# Minibinder mutations against a Sphingomonas thermonuclease family protein

The target was a thermonuclease family protein from Sphingomonas.

Target sequence: MLLGTVLHARCPAGEPIYGCRAVDGDTLRCGQERVRLLGIDAPEMPGHCRRGRRCVQGDPFISKARLEASLDRQMSIVRVGQDRYGRTLATVVGRHGDLSCWQLVGGVATYRPSWDNGSRVARVCKNLR

Starting binder sequence: MDKIDMLREFGRRNGLSEEDVERVIRRIEREARRRGSSPSRVRFSSKTKEALAESLLRMMERAGSDNFDDFFRFLRRLLS

A model of the two together, with the target as the first chain:
């Protein structure tokens, strides 16, 4: 057993997750679990944007469809917490790599560094800037 | 430039089933009629937008196409 291998193995490997569907451009539902992707903010579906300046510009149906296109029957999730609404805060790797990165590269979500839990998305998404 | 023409061309260049494309065309025509509009100008409800996007994504999957840049460019024009 190499010591370097042990250090690499201490990085969290993703756990399997199944049966996910996109709710919008930054949220999945996987059975009973709601998953909020780290580090991104996507346009809100109609009727879900509070009156104010905080809602991301863009077409929510395009953003949702792009997320849905990245899903596989089985994906890999690293859970890092829960918000007060019971959503799991996580990174997820799907058909085209990290889902947050997929949404950012496609221009259908905005990067939020303070929501990235120590630059987890930024570390794997090299063209954020 | 009309949405029906764009959909037929999109279907051809991505190898989509002609039957599937025709079914989507008929949905668009029905929605335009119900709204007193034309297929080229119809504005879809939120439910119809979701259904169209999902149907078209599944058609891409059945055809084995992975040309997602083209798909999302097309979707933006279709759902506008």
């Amino acid at each position: 057993m190499l010591l370097g291998t042990v250090l690499h193995a201490r990085c969290p490997a993703g756990e399997p997750i199944y049966g996910c569907r996109a709710v919008d451009g930054d949220t999945l539902r996987c059975g009973q679990e709601r998953v909020r992707l780290l580090g991104i903010d996507a346009p809100e579906m109609p009727g879900h944007c509070r009156r104010g300046r905080r809602c991301v510009q863009g077409d929510p149906f395009i953003s949702k469809a792009r997320l849905e296109a990245s899903l596989d029957r089985q994906m890999s999730i690293v859970r890092v917490g829960q918000d007060r609404y019971g959503r799991t805060l996580a990174t997820v790797v799907g058909r085209h790599g990290d889902l947050s990165c997929w949404q950012l590269v496609g221009g259908v979500a905005t990067y939020r560094p303070s929501w990235d839990n120590g630059s987890r998305v930024a570390r794997v998404c090299k063209n954020l800037r | 430039m009309d949405k029906i023409d764009m959909l037929r061309e999109f279907g051809r260049r991505n190898g989509l089933s002609e039957e599937d494309v025709e079914r989507v065309i008929r949905r668009i025509e029905r929605e335009a009629r119900r709204r007193g509009s034309s297929p080229s100008r119809v504005r879809f409800s939120s439910k119809t937008k979701e259904a169209l996007a999902e149907s078209l994504l599944r058609m891409m999957e059945r055809a084995g196409s992975d040309n997602f840049d083209d798909f999302f460019r097309f979707l933006r024009r279709l759902l506008s």

All structures and binding outcomes described here were computed, not measured.

## Candidate 1

Under S46I + L57N + L75Y, predicted affinity for the target went down relative to the starting design, which remained the reference. In that design, binder Ser46 lay against target Phe61, Leu57 against target Glu68 and Ala69, and Leu75 against target Ile62. The mutant could not be placed reliably, so its contacts were unknown. A polar asparagine and a bulky tyrosine may have fitted poorly where the leucines had sat.

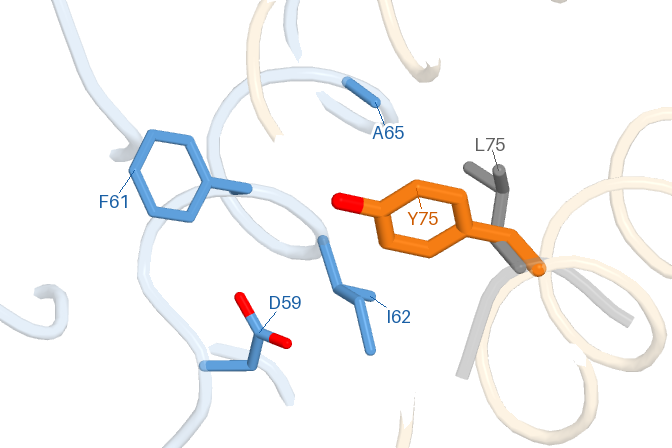
L75Y is shown with the old side chain in gray, the new one in orange, and target Asp59, Phe61, Ile62 and Ala65 in blue. The close-ups each come from a single predicted structure, whose polar contacts are dashed; the discussion ignores those that don't recur across predictions.

## Candidate 2

E50V + L57R made predicted binding weaker. Both mutations fell in binder helix 3, where Glu50 had rested on target Phe61 and formed a salt bridge with target Lys64. Valine could not pair with that charge, and arginine put a long, charged chain in place of the leucine beside target Ala69. Either could have mattered, but no dependable complex emerged.

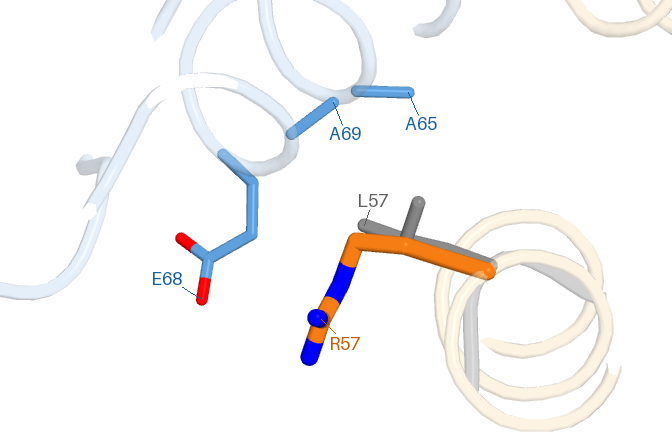
L57R is overlaid on the reference pose beside target Ala65, Glu68 and Ala69.

## Candidate 3

As a result of K49V + E61Q + F72Y, predicted affinity decreased. Binder Lys49 had leaned on target Phe61, Glu61 had grazed target Arg95, and Phe72 in helix 4 had covered target Ala65 and Arg66. The new arrangement was uncertain. Valine may have lacked lysine's reach, or the tyrosine hydroxyl may have been costly to bury.

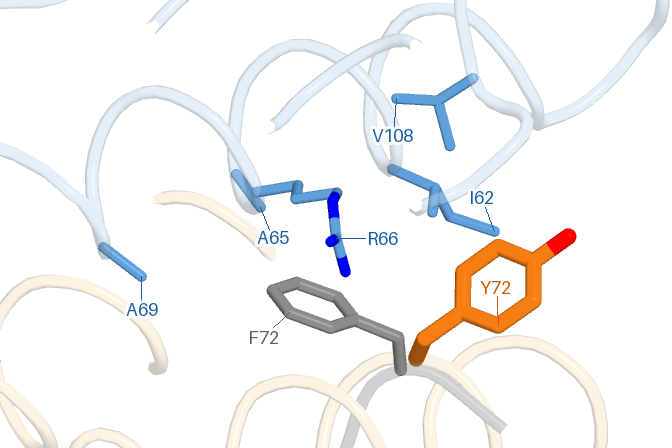
F72Y is shown with target Ile62, Ala65, Arg66, Ala69 and Val108.

## Candidate 4

The S46D + E61Q + F68P change helped predicted binding, and this candidate became the reference. Binder Asp46 kept the serine's contact with target Phe61 and added target Pro46, while binder Gln61 had no lasting partner. In helix 4, Phe68 had touched target Ala69, His96 and Trp102, but Pro68 met only Trp102. The salt bridge from binder Glu54 to target Arg21 also disappeared.

The contacts did not readily explain the gain. Proline and aspartate are both often favorable near the start of a helix, so they may have steadied the binder, though no mutation was isolated.

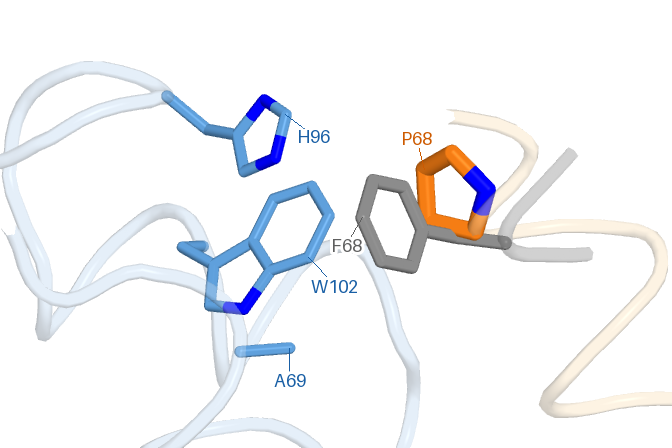
F68P is shown with target Ala69, His96 and Trp102.

## Candidate 5

Under V24L + E50H + D70A, computed affinity went down sharply, and no trustworthy bound structure was found. Binder Val24 in helix 2 and Asp70 in helix 4 had made no consistent contact with the target. Histidine, being mostly neutral, would have given up the Glu50 salt bridge to target Lys64, but the other mutations could also have disturbed the binder's fold.

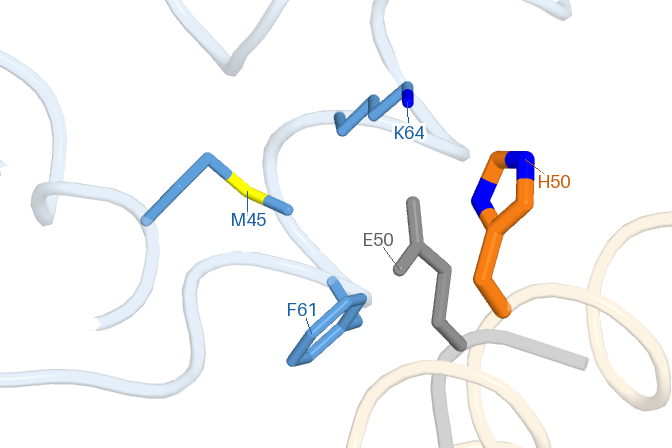
E50H is shown with target Met45, Phe61 and Lys64.

## Candidate 6

E50H + E54M + L79F made predicted binding much weaker. Of the three binder residues, only Glu50 had been firmly engaged, with target Phe61 and Lys64. Glu54 had lacked a regular partner, and Leu79, near the end of helix 4, had only brushed target Asp59 and Ile62. With the mutant's placement unresolved, the loss could not be traced to any one mutation.

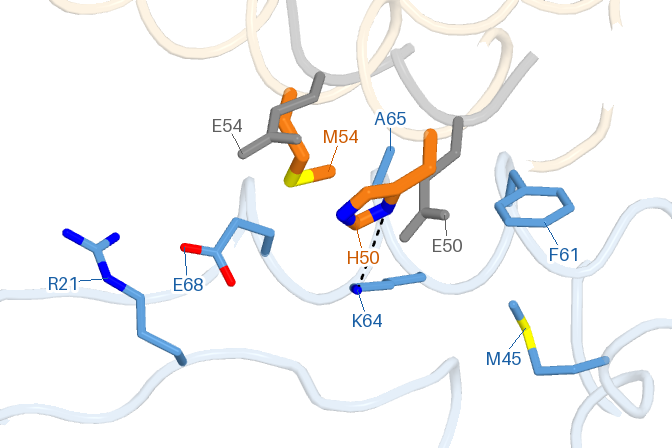
E50H + E54M is shown with target Arg21, Met45, Phe61, Lys64, Ala65 and Glu68.

## Candidate 7

As a result of E54M + R62A, predicted affinity increased greatly, and both mutations were carried into the new reference. Where binder Glu54 had made no lasting contact, Met54 lay against target Lys64 and Ala65. Its flexible, nonpolar chain plausibly suited the alanine methyl group and the hydrocarbon stem of the lysine. Binder position 62, also in helix 3, stayed off the interface as either arginine or alanine. The contacts therefore pointed toward methionine, although an indirect contribution from R62A could not be excluded.

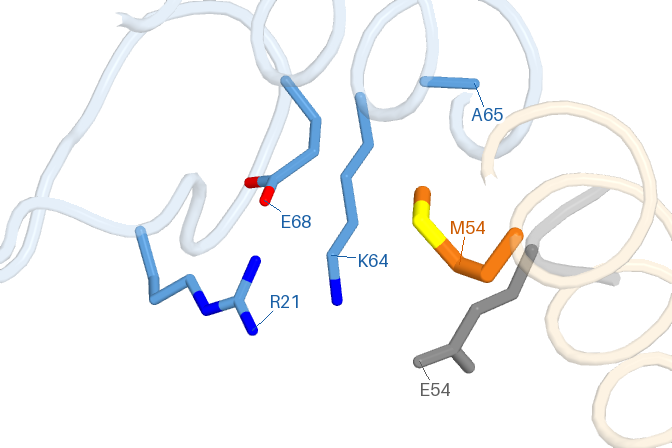
E54M is shown with target Arg21, Lys64, Ala65 and Glu68.

## Candidate 8

The N14H + E18R + S37A change was about neutral for predicted binding and was not kept. These binder positions, in helix 1, helix 2 and a loop, had no persistent target contacts before or after, which probably explained their tolerance. Binder Met54 lost its contact with target Lys64 at no evident net cost.

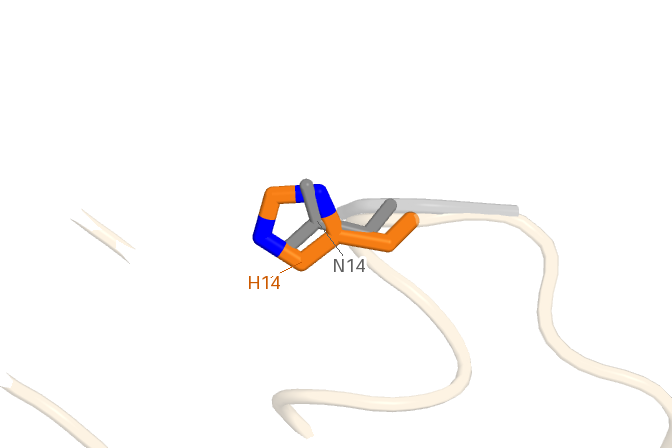
N14H is shown with no target residue close enough to be drawn.

## Candidate 9

Under D46A + Q61K + F72M, modelled affinity went down steeply. Binder Ala46 retained target Phe61 but lost target Pro46. Binder Gln61 had skimmed target Ala69 in the current reference, and Lys61 skimmed target Glu68 instead. Binder Phe72 had covered target Ala65, Arg66 and Ala69, whereas Met72 met Ile62 and Arg66 and left both alanines.

Elsewhere, binder Met54 slipped off target Lys64, and binder Asp66 gained a hydrogen bond to target His96. The packing lost at binder positions 46 and 72 may have outweighed that bond.

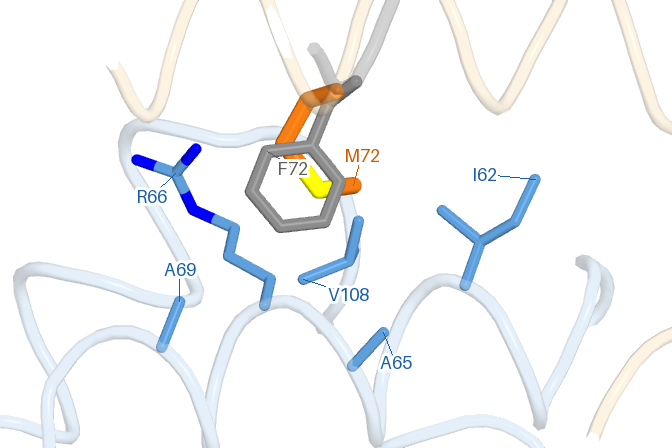
F72M is shown with target Ile62, Ala65, Arg66, Ala69 and Val108.

## Candidate 10

R43K + E50H + M59A made predicted binding far weaker and left the complex poorly defined. Binder Arg43, in a loop, and Met59, in helix 3, had not engaged the target, whereas Glu50 had held target Phe61 and Lys64. Losing the salt bridge was one possible cause. Another was that trimming Met59 removed internal support for helix 3.

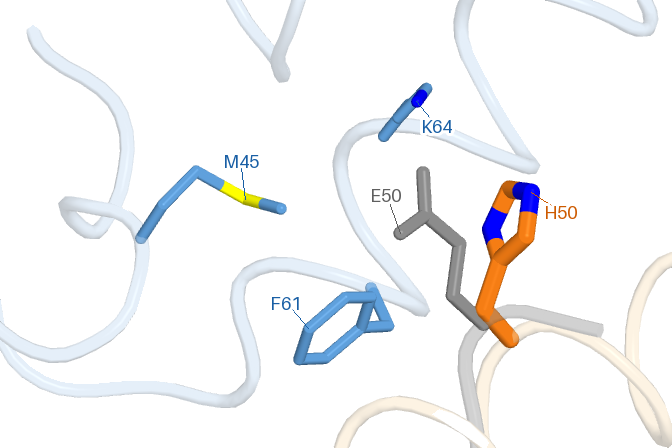
E50H is shown beside target Met45, Phe61 and Lys64.

## Candidate 11

As a result of E50R + A53G + L75N, predicted affinity decreased greatly. No reliable binding mode was obtained, but each mutation had a plausible cost. Arginine reversed the charge facing target Lys64. Glycine, which tends to loosen helices, replaced an alanine that had lightly touched target Phe61 and Ala65. Asparagine put a polar amide where leucine had met target Ile62.

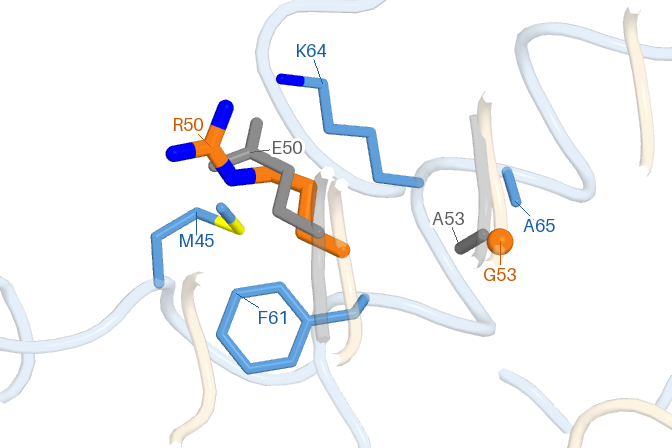
E50R + A53G is overlaid on the reference pose beside target Met45, Phe61, Lys64 and Ala65.

## Candidate 12

The E50L + L57Q + L75F change hurt predicted binding badly, and the new contacts could not be established. Binder Leu50 offered no polar group to target Lys64, while Gln57 made the surface facing target Glu68 and Ala69 more polar. Binder Phe75 remained hydrophobic but may have been too bulky for the leucine's place against target Ile62.

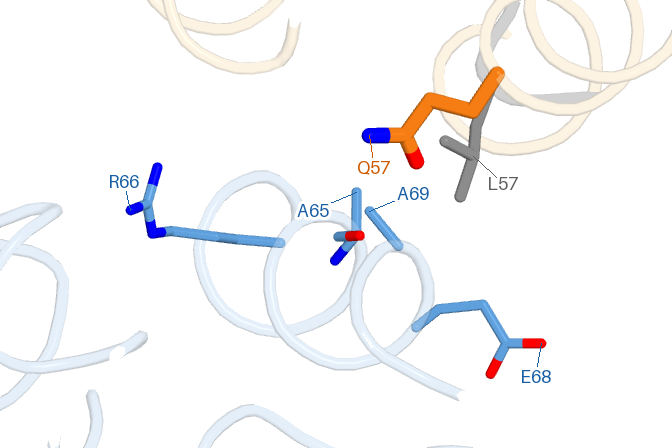
L57Q is overlaid on the reference pose beside target Ala65, Arg66, Glu68 and Ala69.

## Candidate 13

Under E50A + R76K, predicted affinity went down sharply. Binder Ala50 still touched target Phe61, but the salt bridge to target Lys64 was gone, as was binder Met54's contact with that lysine. In helix 4, Lys76 kept the arginine's contact with target Ile62 but lost its hydrogen bond to the backbone of target Gly106. Since much of the packing survived, the lost polar interactions were a likely cause, although their shares could not be separated.

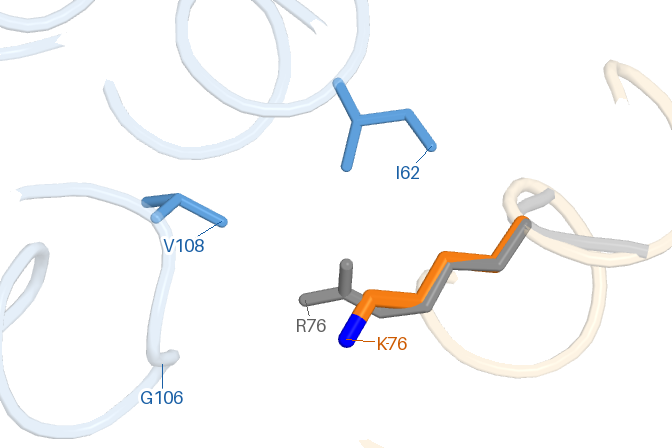
R76K is shown with target Ile62, Gly106 and Val108.

## Candidate 14

K49R + E50L + L57R made computed binding much weaker, with no convincing fit to the target. Binder Lys49 and Glu50 had both lain against target Phe61, and Leu57 against target Glu68 and Ala69. The mutations removed the acidic partner of target Lys64 and made helix 3 more positive. Any attraction between binder Arg57 and target Glu68 apparently failed to compensate.

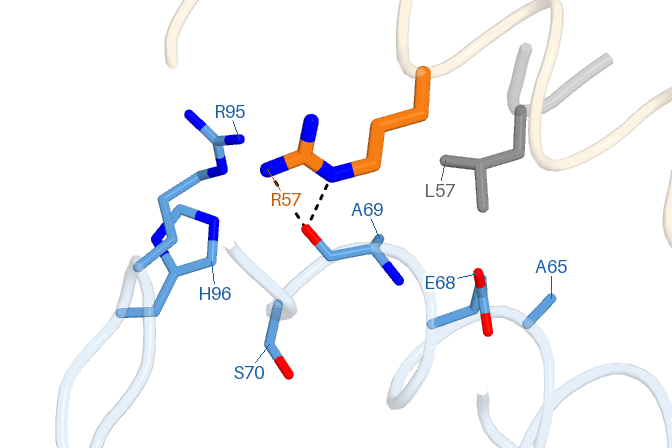
L57R is shown with target Ala65, Glu68, Ala69, Ser70, Arg95 and His96.

## Candidate 15

As a result of K49P + E50M + D66T, expected affinity decreased greatly, and the binder's position became uncertain. Proline in place of Lys49 may have distorted helix 3 where it met target Phe61, and methionine could not reproduce the Glu50 salt bridge to target Lys64. Binder Asp66, in a loop, had made only marginal contact with target His96.

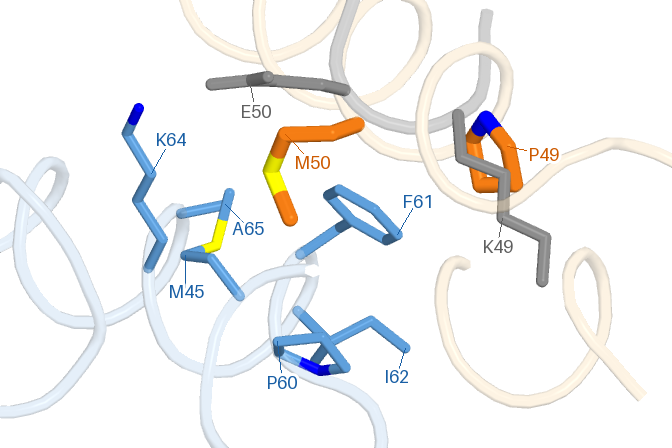
K49P + E50M is overlaid on the reference pose beside target Met45, Pro60, Phe61, Ile62, Lys64 and Ala65.

## Candidate 16

The E50F + F72W change hurt predicted binding severely and yielded no credible complex. Binder Phe50 had no polar group with which to engage target Lys64. Tryptophan may also have been too large for the site that binder Phe72 had filled over target Ala65, Arg66 and Ala69.

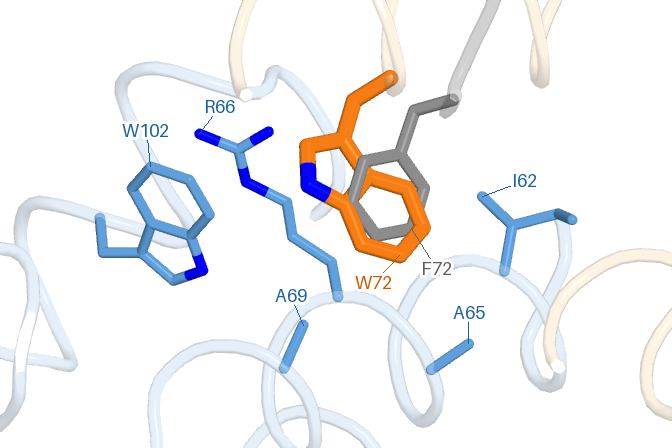
F72W is shown with target Ile62, Ala65, Arg66, Ala69 and Trp102.

## Candidate 17

Under E50H + L57V + Q61N, predicted affinity went up, and this candidate became the reference. Binder His50 replaced the salt bridge to target Lys64 with a hydrogen bond and nestled against target Met45, Phe61 and Lys64. Binder Val57 kept the leucine's contacts with target Glu68 and Ala69 and added Ala65. Binder Asn61 formed a hydrogen bond to target Arg95, where glutamine had only grazed target Ala69.

Histidine seemed to supply both a ring for packing and a polar partner for the lysine. However, E50H had also appeared in candidates 5, 6 and 10, all large predicted losses, so the gain belonged to this combination.

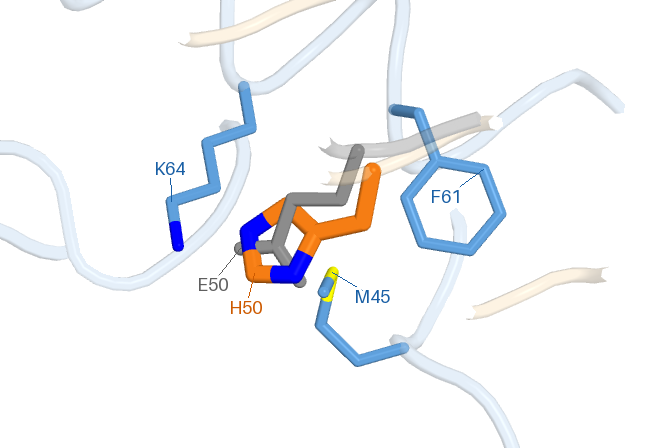
E50H is shown among target Met45, Phe61 and Lys64.

## Candidate 18

V57L + M59A made predicted binding much weaker, and the mutant could not be positioned with any certainty. Binder Val57 had sat against target Ala65, Glu68 and Ala69, while Met59 had stayed off the interface. Leucine had served in earlier references but may have fitted less well alongside binder His50 and Asn61. Alternatively, M59A, shared with candidate 10, may have weakened the fold.

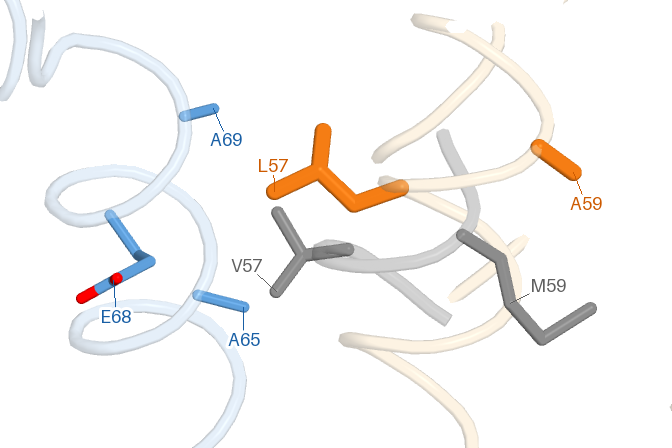
V57L + M59A is shown with target Ala65, Glu68 and Ala69.

## Final design

Candidate 17 was the best design overall and was predicted to bind far better than the start. It carried S46D + E50H + E54M + L57V + E61N + R62A + F68P, and its interface was modelled with confidence.

Final binder sequence: MDKIDMLREFGRRNGLSEEDVERVIRRIEREARRRGSSPSRVRFSDKTKHALAMSLVRMMNAAGSDNPDDFFRFLRRLLS

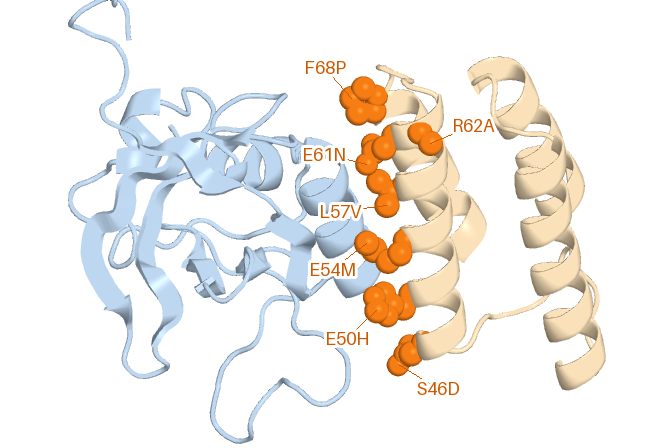
The final complex is shown with the target in pale blue, the binder in pale orange, and side chains that differ from the start as orange spheres.

## What the predictions favored

The predictions favored binder helices 3 and 4 lying against the target helix from Phe61 to Ala69. Binder Asp46, Lys49, His50 and Ala53 gathered around target Phe61. Position 50 did best with a polar partner for target Lys64: either glutamate, or histidine accompanied by Val57 and Asn61.

Nonpolar side chains suited the patch around target Ala65 and Ala69, which binder Met54, Val57 and Phe72 covered, while binder Leu75 and Arg76 lay against target Ile62. At the edges, binder Asn61 bonded to target Arg95, and binder Pro68 met target Trp102. Binder Arg58 remained close to the like charge of target Arg21, a possible liability that went untested.

The predictions argued against nonpolar residues or arginine at binder position 50, polar or charged residues at 57, and the replacements tried for Lys49, Ala53, Met59, Phe72, Leu75 and Arg76. All were tested alongside other mutations, so each caution was an inference from combined results.